The surface this nanobody covers on NATD1, a protein from Drosophilinae flies, is formed by two helical stretches and the loops and strand beside them. It offers leucines and aromatic rings for packing, along with charged side chains and exposed backbone for polar contacts. Every structure and binding outcome here is computed, with nothing measured in the laboratory.

The target sequence is: MNYALGLGEERSYGTHIVIRHTRDRFYTDINEIRAELQYTIRDGVMTIRSTNVPKELGGHGIGKLLAKAALDYALLNGQFIVIKCRFVQYYIDKYEPQYAEYILK

The starting nanobody is: QVQLQESGGGLVQSGGSLRLSCAASRNFSFGVTAGWYRQAPGNQRELVASIMRNGNTKYVDSVKGRFTISRDIAENTVYLQMNSLNPEDTAVYYCKGTTFRGGDLVAYWGKGTQVTVSS

Modelled complex:
């Protein structure tokens, strides 16, 4: 498993899902259907704003992969995190509580 | 095997200063964060200060302006400068380092160093 850094870089997770990343989102395209997580970065803080996994892509853990990719990217770049996305907060609370200490209110 | 070793604790009078050091073994670098936590008897361990790999810092409110976290990348060491100490700062201070290992965020802890602030 490798950590993606910088714009345009991608990471392979789990089976064959490839997470790509731009200045304002992490995403994966499967059969021309996009799942994505949108964020902004300001003053060393990443704000995770939304996660959208269309129902056609549901049941494959894609939301969890998007969340982990965004959280790991923030930490690798020394950014604290603001969460405005209920799914990502749920993900941390249930699966990855060690990220909680990096979350700002 | 990762080891974190704290030093610099001890007994100091109120108003005094101490500098804590945390040296990491050669098989570890502070890949995500390094931080200091403290635990007074009967209490849970609490964050005191943390420093991210890019230098960003975070402090608990009770130590802001009095404590400074810093690091020396070349010496693989993290410091906590503690000024204007008061008896409420009495605790065991633990160094914590976090990094990614096999894609997972993993934390390592030192054994702790006692800080006792007398009135």
């Amino acid at each position: 498993m490798n950590y993606a850094l910088g714009l345009g870089e991608e990471r392979s997770y789990g089976t064959h899902i490839v997470i790509r990343h731009t200045r304002d989102r992490f995403y994966t395209d499967i059969n021309e259907i996009r799942a994505e997580l949108q964020y902004t970065i300001r003053d060393g803080v990443m704000t995770i704003r939304s996660t959208n996994v269309p129902k056609e892509l549901g049941g494959h853990g894609i939301g969890k992969l998007l969340a982990k990719a965004a959280l790991d990217y923030a930490l690798l770049n020394g950014q604290f995190i603001v969460i405005k996305c209920r799914f990502v907060q749920y993900y941390i609370d249930k699966y990855e509580p060690q990220y909680a200490e990096y979350i700002l209110k | 095997q990762v080891q974190l070793q704290e030093s610099g604790g001890g007994l100091v009078q109120s108003g005094g200063s101490l500098r804590l050091s945390c040296a990491a073994s050669r098989n570890f670098s502070f890949g995500v964060t390094a931080g200091w936590y403290r635990q007074a008897p009967g209490n849970q361990r609490e964050l005191v200060a943390s420093i991210m790999r890019n230098g960003n810092t975070k402090y608990v409110d009770s130590v802001k302006g009095r404590f400074t976290i810093s690091r020396d990348i070349a010496e693989n060491t993290v410091y906590l400068q503690m000024n204007s100490l008061n008896p409420e700062d009495t605790a065991v201070y633990y160094c914590k380092g976090t990094t990614f290992r096999g894609g997972d965020l993993v934390a390592y802890w030192g054994k702790g160093t006692q800080v006792t602030v007398s009135s």

Residues are numbered sequentially along each chain, without an antibody numbering scheme. Each design is built from, and compared with, the best one so far, called the baseline.

The first design makes two changes in the binder. S50F replaces a CDR2 serine that grazes target F80, and G103I replaces a CDR3 glycine whose backbone hydrogen-bonds to target Y3 and K68. The pair appears inconsequential for predicted binding and is not kept. F50 packs against target F80 and Y102, while I103 packs against Y3 and K68 and retains only the K68 bond. Binder M52, R53 and L105 each lose a contact, which may cancel the added packing.

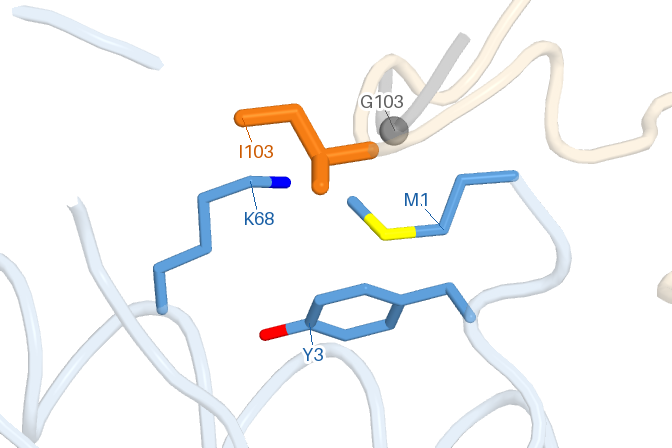
G103I beside target M1, Y3 and K68, with the old side chain in gray, the new one in orange and target residues in blue. Throughout, dashed lines are the polar contacts of just the one model drawn; the text goes by what most predictions agree on, which may be fewer bonds.

Binder T33, in CDR1, packs against target Y102 and hydrogen-bonds to it. Introduce T33S and what you get is an improvement in predicted binding, making this the baseline. Serine keeps both interactions, so the contacts do not explain the gain. Losing a methyl group may let the hydroxyl settle more comfortably against the tyrosine.

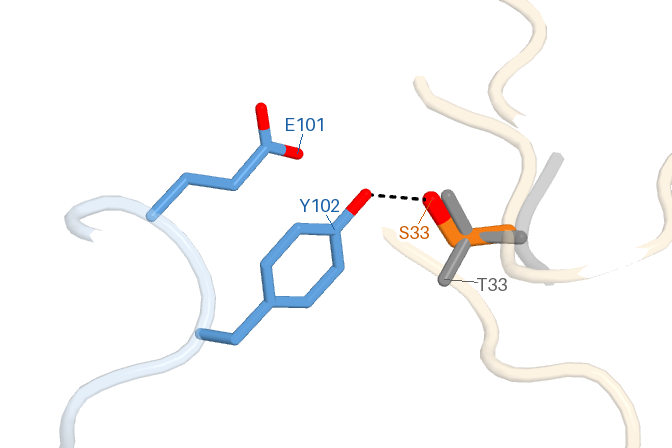
T33S with target E101 and Y102.

Here F100W and G103D are examined together in CDR3. Binder F100 lies against target D72, L75 and L76, and G103 bonds through its backbone to target K68. Predicted binding is diminished, and the baseline stands. W100 loses L76, D103 keeps the backbone bond, and binder K58 picks up target L104. The larger ring may fit the helix less well, though the aspartate could also be responsible.

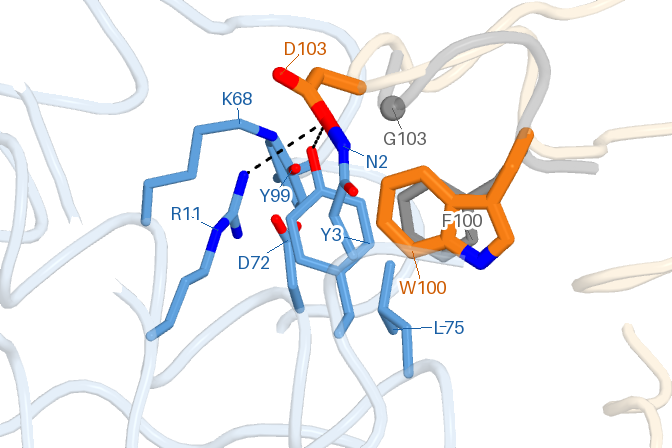
F100W and G103D among target N2, Y3, R11, K68, D72, L75 and Y99.

T57I changes a CDR2 threonine at the fringe of the binder's contact with target F80. It appears inconsequential for modelled binding and is set aside. Isoleucine is just as marginal a neighbor of F80, so its extra hydrophobic surface probably finds little to cover.

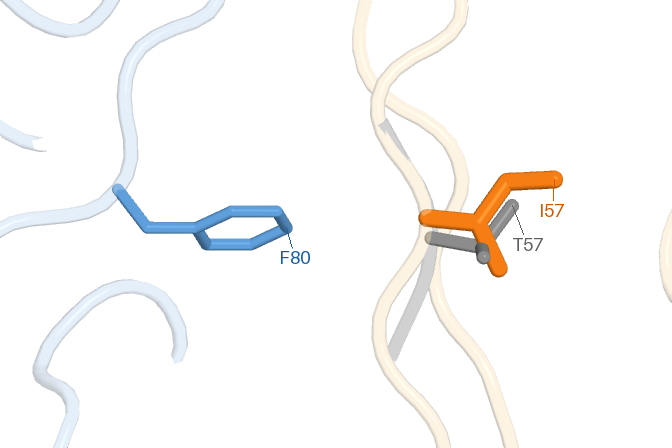
T57I near target F80.

Binder K58, in CDR2, rests on target F80 and hydrogen-bonds to the backbone of E101, while binder F100 covers target D72, L75 and L76. Introduce K58R with F100N and what you get is a steep decline in predicted binding, so neither is kept. Arginine preserves the lysine's contacts and adds target L104, but N100 has no lasting contact. The likelier culprit is the small polar amide, a poor substitute for a ring lying on leucines.

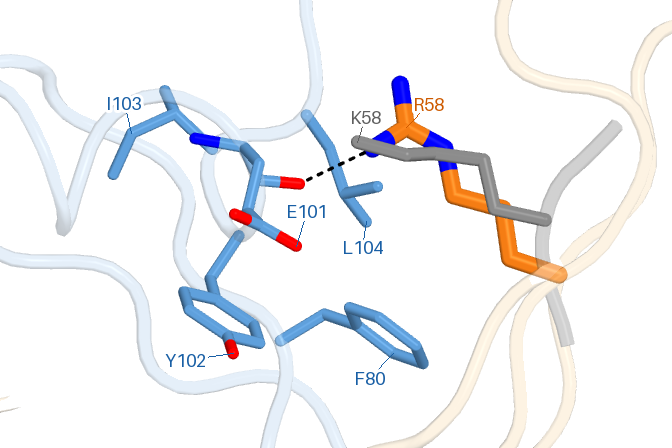
K58R with target F80, E101, Y102, I103 and L104.

The next design combines R53K and T98I. In the binder's CDR2, R53 packs against target L76 and bonds to its backbone; in CDR3, T98 hydrogen-bonds to target Y102. Predicted binding is greatly diminished, and both changes are dropped. The variant cannot be placed reliably on the target, so its contacts are unknown. Isoleucine has no hydroxyl to offer Y102, and lysine is shorter than arginine with fewer hydrogen-bond donors; either could matter.

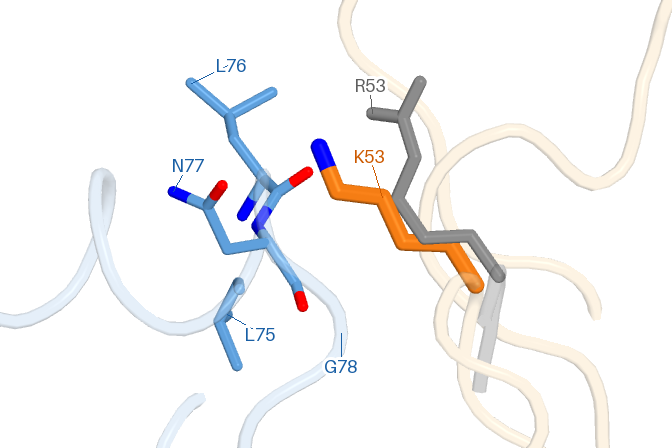
R53K laid onto the baseline's pose, with target L75, L76, N77 and G78.

V32M lengthens a binder CDR1 side chain that touches target L75 and Y102. It appears to make no difference to predicted binding, and valine stays. Methionine keeps L75 but loses Y102, while binder Y37 and K58 gain packing against target E101 and L104, respectively. These shifts seem to balance.

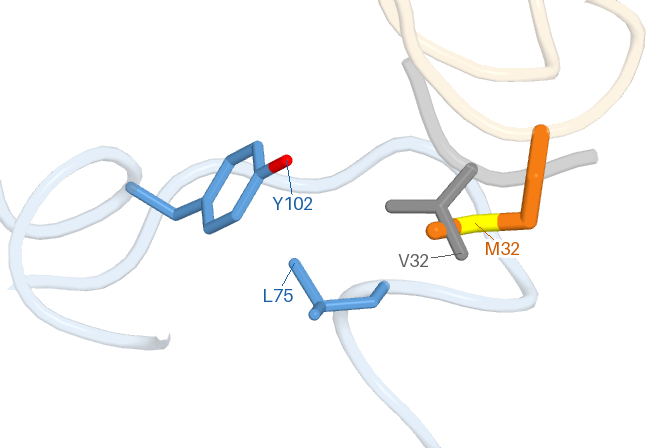
V32M with target L75 and Y102.

Binder M52, in CDR2, sits against target G78, F80 and Y102, and binder L105, in CDR3, against target L75, Q98 and Y99. Introduce M52Y and L105A and the result is a sharp decline in predicted binding, leaving the baseline in place. No dependable binding arrangement emerges. A rigid ring may crowd the space that flexible methionine fills, and alanine may leave a gap, but this design cannot separate the two effects.

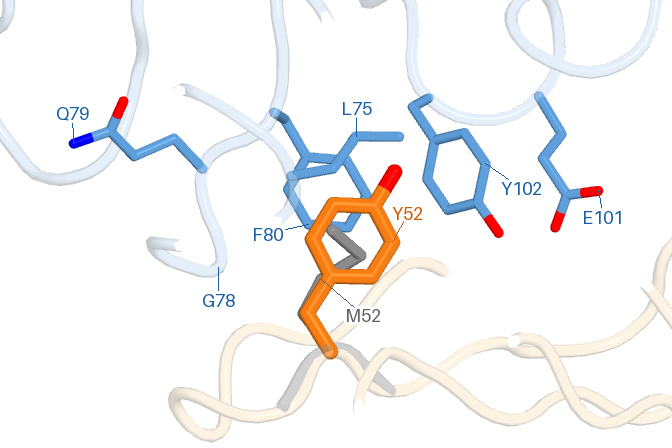
M52Y superimposed on the baseline's pose, with target L75, G78, Q79, F80, E101 and Y102.

Here L105A is paired with T57I, altering the binder leucine that meets target L75, Q98 and Y99 and the threonine that skims target F80. Predicted binding is severely diminished, the docking is uncertain, and the pair is discarded. Because T57I alone is neutral, the evidence points to L105A. A methyl group probably cannot reach across the patch that leucine covers.

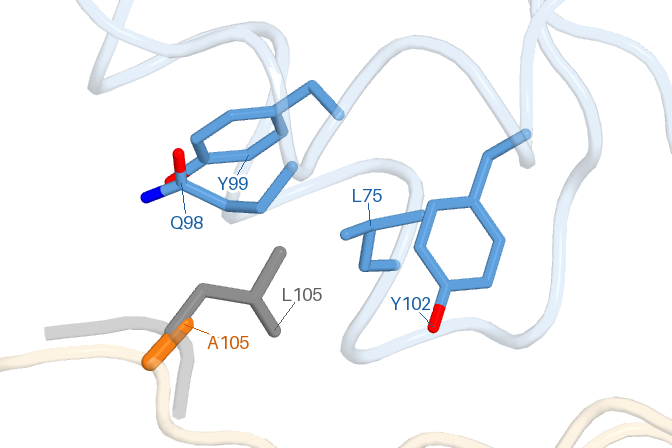
L105A laid onto the baseline's pose, with target L75, Q98, Y99 and Y102.

N56F and G103D come next. Binder N56, in CDR2, hydrogen-bonds to the backbone of target G78 and packs against F80, and binder G103 makes its backbone bond to target K68. The pair appears highly detrimental to predicted binding and is not adopted. The complex has no trustworthy geometry. Phenylalanine cannot reproduce an amide's hydrogen bond, which is a plausible cause, although G103D has now appeared in two designs with weaker predictions.

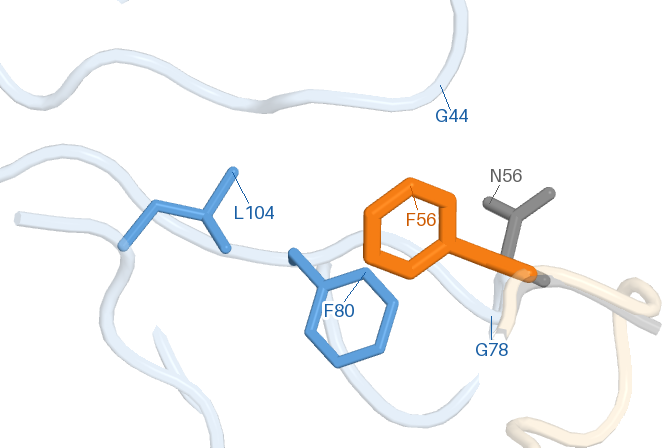
N56F placed on the baseline's pose, with target G44, G78, F80 and L104.

Binder K58 bridges target F80 and the E101 backbone, and binder F100 spans target D72, L75 and L76. Introduce K58Y and F100V and what you get is a large fall in expected binding, with the baseline unchanged. Where this variant would sit is unclear. Tyrosine lacks lysine's flexible, charged tip, and valine, though hydrophobic, is probably too short to replace the ring. All three replacements of F100 have accompanied a decline, each alongside another change.

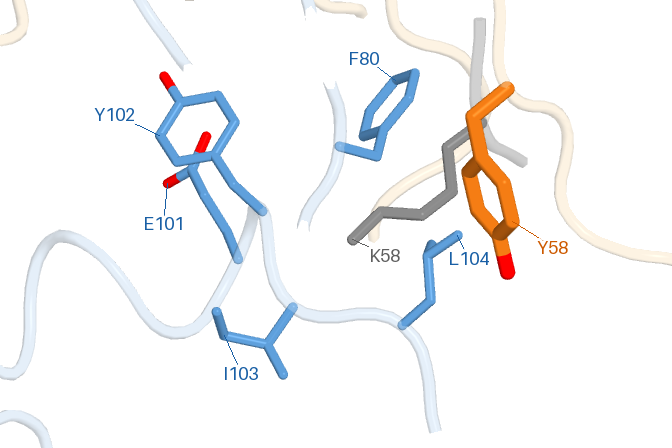
K58Y with target F80, E101, Y102, I103 and L104.

Here T98F and G103S are examined, at binder positions that hydrogen-bond to target Y102 and K68, respectively. Modelled binding is much diminished, and neither change goes forward. The prediction settles on no convincing complex. As with T98I, position 98 loses its hydroxyl and gains bulk, which suggests a need for a small polar group, though serine at 103 may contribute.

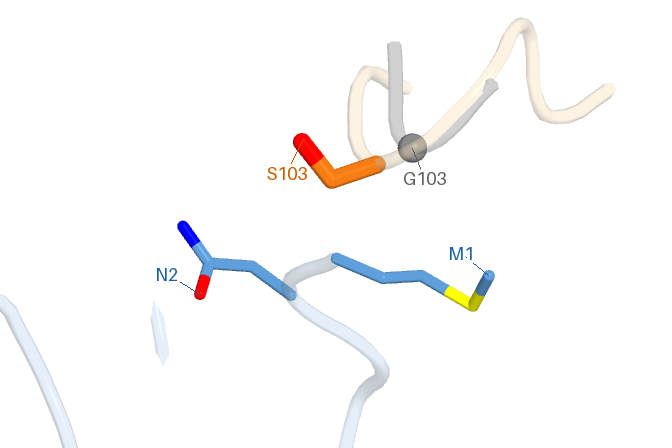
G103S near target M1 and N2.

T57Y and G103N alter the binder threonine at the edge of target F80 and the glycine whose backbone bonds to target K68. Together they appear beneficial to predicted binding, and both enter the baseline. Y57 still only brushes F80 and N103 makes the same backbone bond, so the contacts leave the gain unexplained.

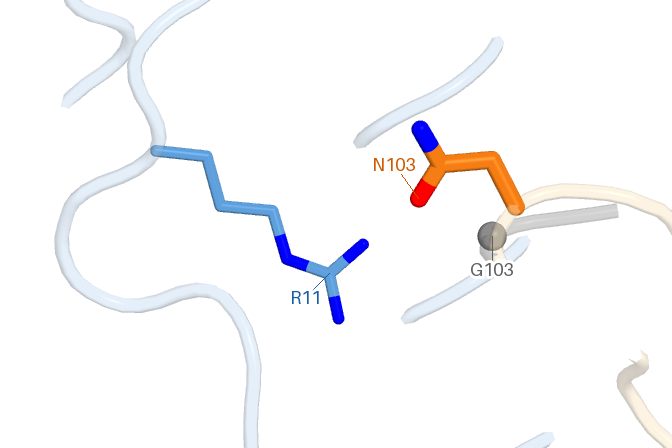
G103N near target R11.

Binder K58 still meets target F80 and the E101 backbone, and binder L105 still lies against target L75, Q98 and Y99. Introduce K58R and L105P and predicted binding declines steeply, so both are dropped. The variant has no well-defined placement. Arginine preserved the contacts of position 58 earlier, so suspicion falls more on proline, which shortens the side chain and constrains the backbone. K58R is never tested alone, however.

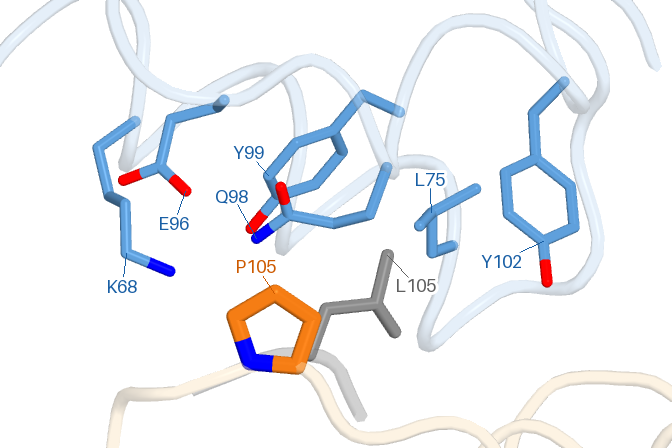
L105P laid onto the baseline's pose, with target K68, L75, E96, Q98, Y99 and Y102.

Here Y57T is examined, restoring threonine where the binder's tyrosine grazes target F80 while leaving N103 in place. Predicted binding is greatly diminished by it, and tyrosine stays. No reliable pose remains. Y57 therefore matters when N103 is present, and G103N alone seems unable to account for the earlier gain. So faint a contact does not explain this; the ring may support CDR2 in a way that threonine and isoleucine do not.

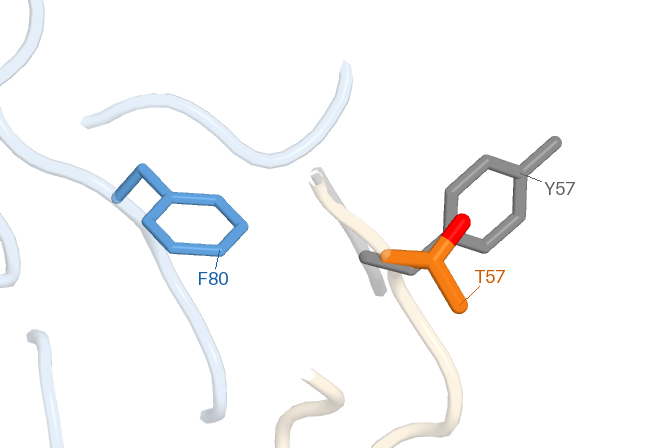
Y57T superimposed on the baseline's pose, with target F80.

G102S changes a binder CDR3 glycine that has no persistent contact with the target. It appears inconsequential for predicted binding and is not kept. Serine likewise stays clear of the target, so the loop presumably has room for a small side chain here.

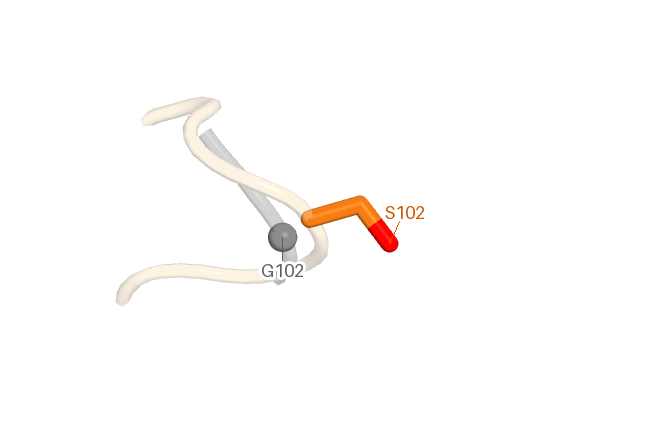
G102S, with no target residue close enough to be drawn.

Binder A34, in CDR1, makes no regular contact with the target, while binder T98 hydrogen-bonds to target Y102. Introduce A34G and T98S and what you get is an improvement in predicted binding, and both join the baseline. G34 remains out of contact and S98 keeps the bond. Each change removes a methyl group, perhaps easing the fit around Y102, but the contacts show no cause and neither change can be credited alone.

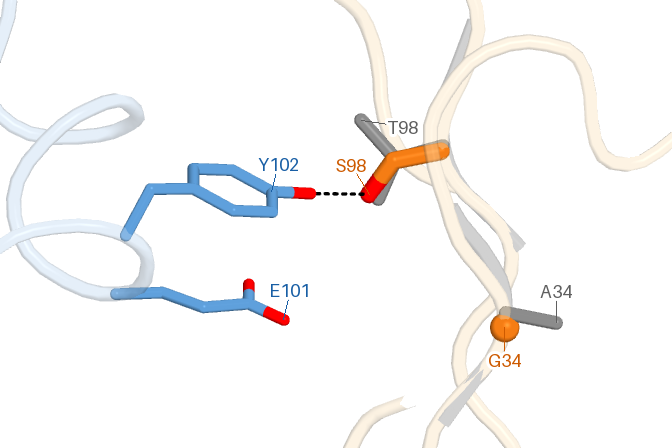
T98S and A34G with target E101 and Y102.

This design is the best overall. It carries T33S, A34G, T57Y, T98S and G103N, has a confidently modelled interface, and is predicted to bind far better than the starting nanobody.

Its sequence is: QVQLQESGGGLVQSGGSLRLSCAASRNFSFGVSGGWYRQAPGNQRELVASIMRNGNYKYVDSVKGRFTISRDIAENTVYLQMNSLNPEDTAVYYCKGSTFRGNDLVAYWGKGTQVTVSS

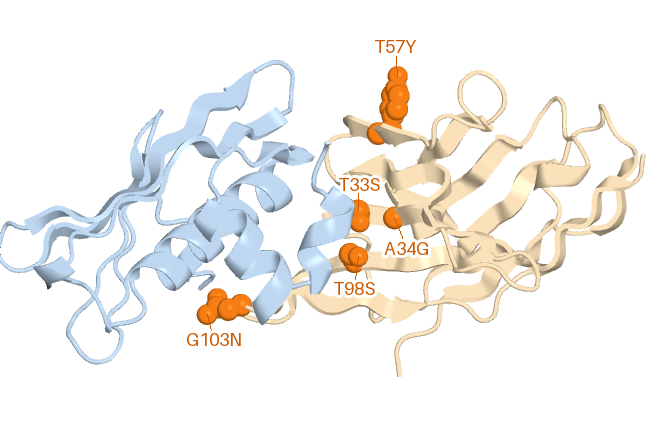
The final complex, with the target in pale blue, the binder in pale orange and the side chains that differ from the start as orange spheres.

For this target, the predictions favor a hydrophobic cover over L75 and its neighbors, supplied by binder V32, M52, F100 and L105, with phenylalanine and leucine preferred at the last two positions. They favor small hydroxyl side chains at binder 33 and 98, where serines hydrogen-bond to target Y102. Binder R53, N54 and N56 bond to the target backbone from L76 to G78, and K58 to that of E101, so these positions seem to call for hydrogen-bond donors. Binder Y37 and K96, never varied, hold target E101 through a hydrogen bond and a salt bridge. Tyrosine is favored at binder 57, at least alongside N103, whose backbone bonds to target K68.

The predictions argue against shortening binder L105 and, less directly because the changes come in pairs, against replacing F100, putting bulky hydrophobic groups at 98, or placing rings at 52, 56 and 58. They give little reason to add packing for its own sake, since the designs that advance keep essentially the same contacts.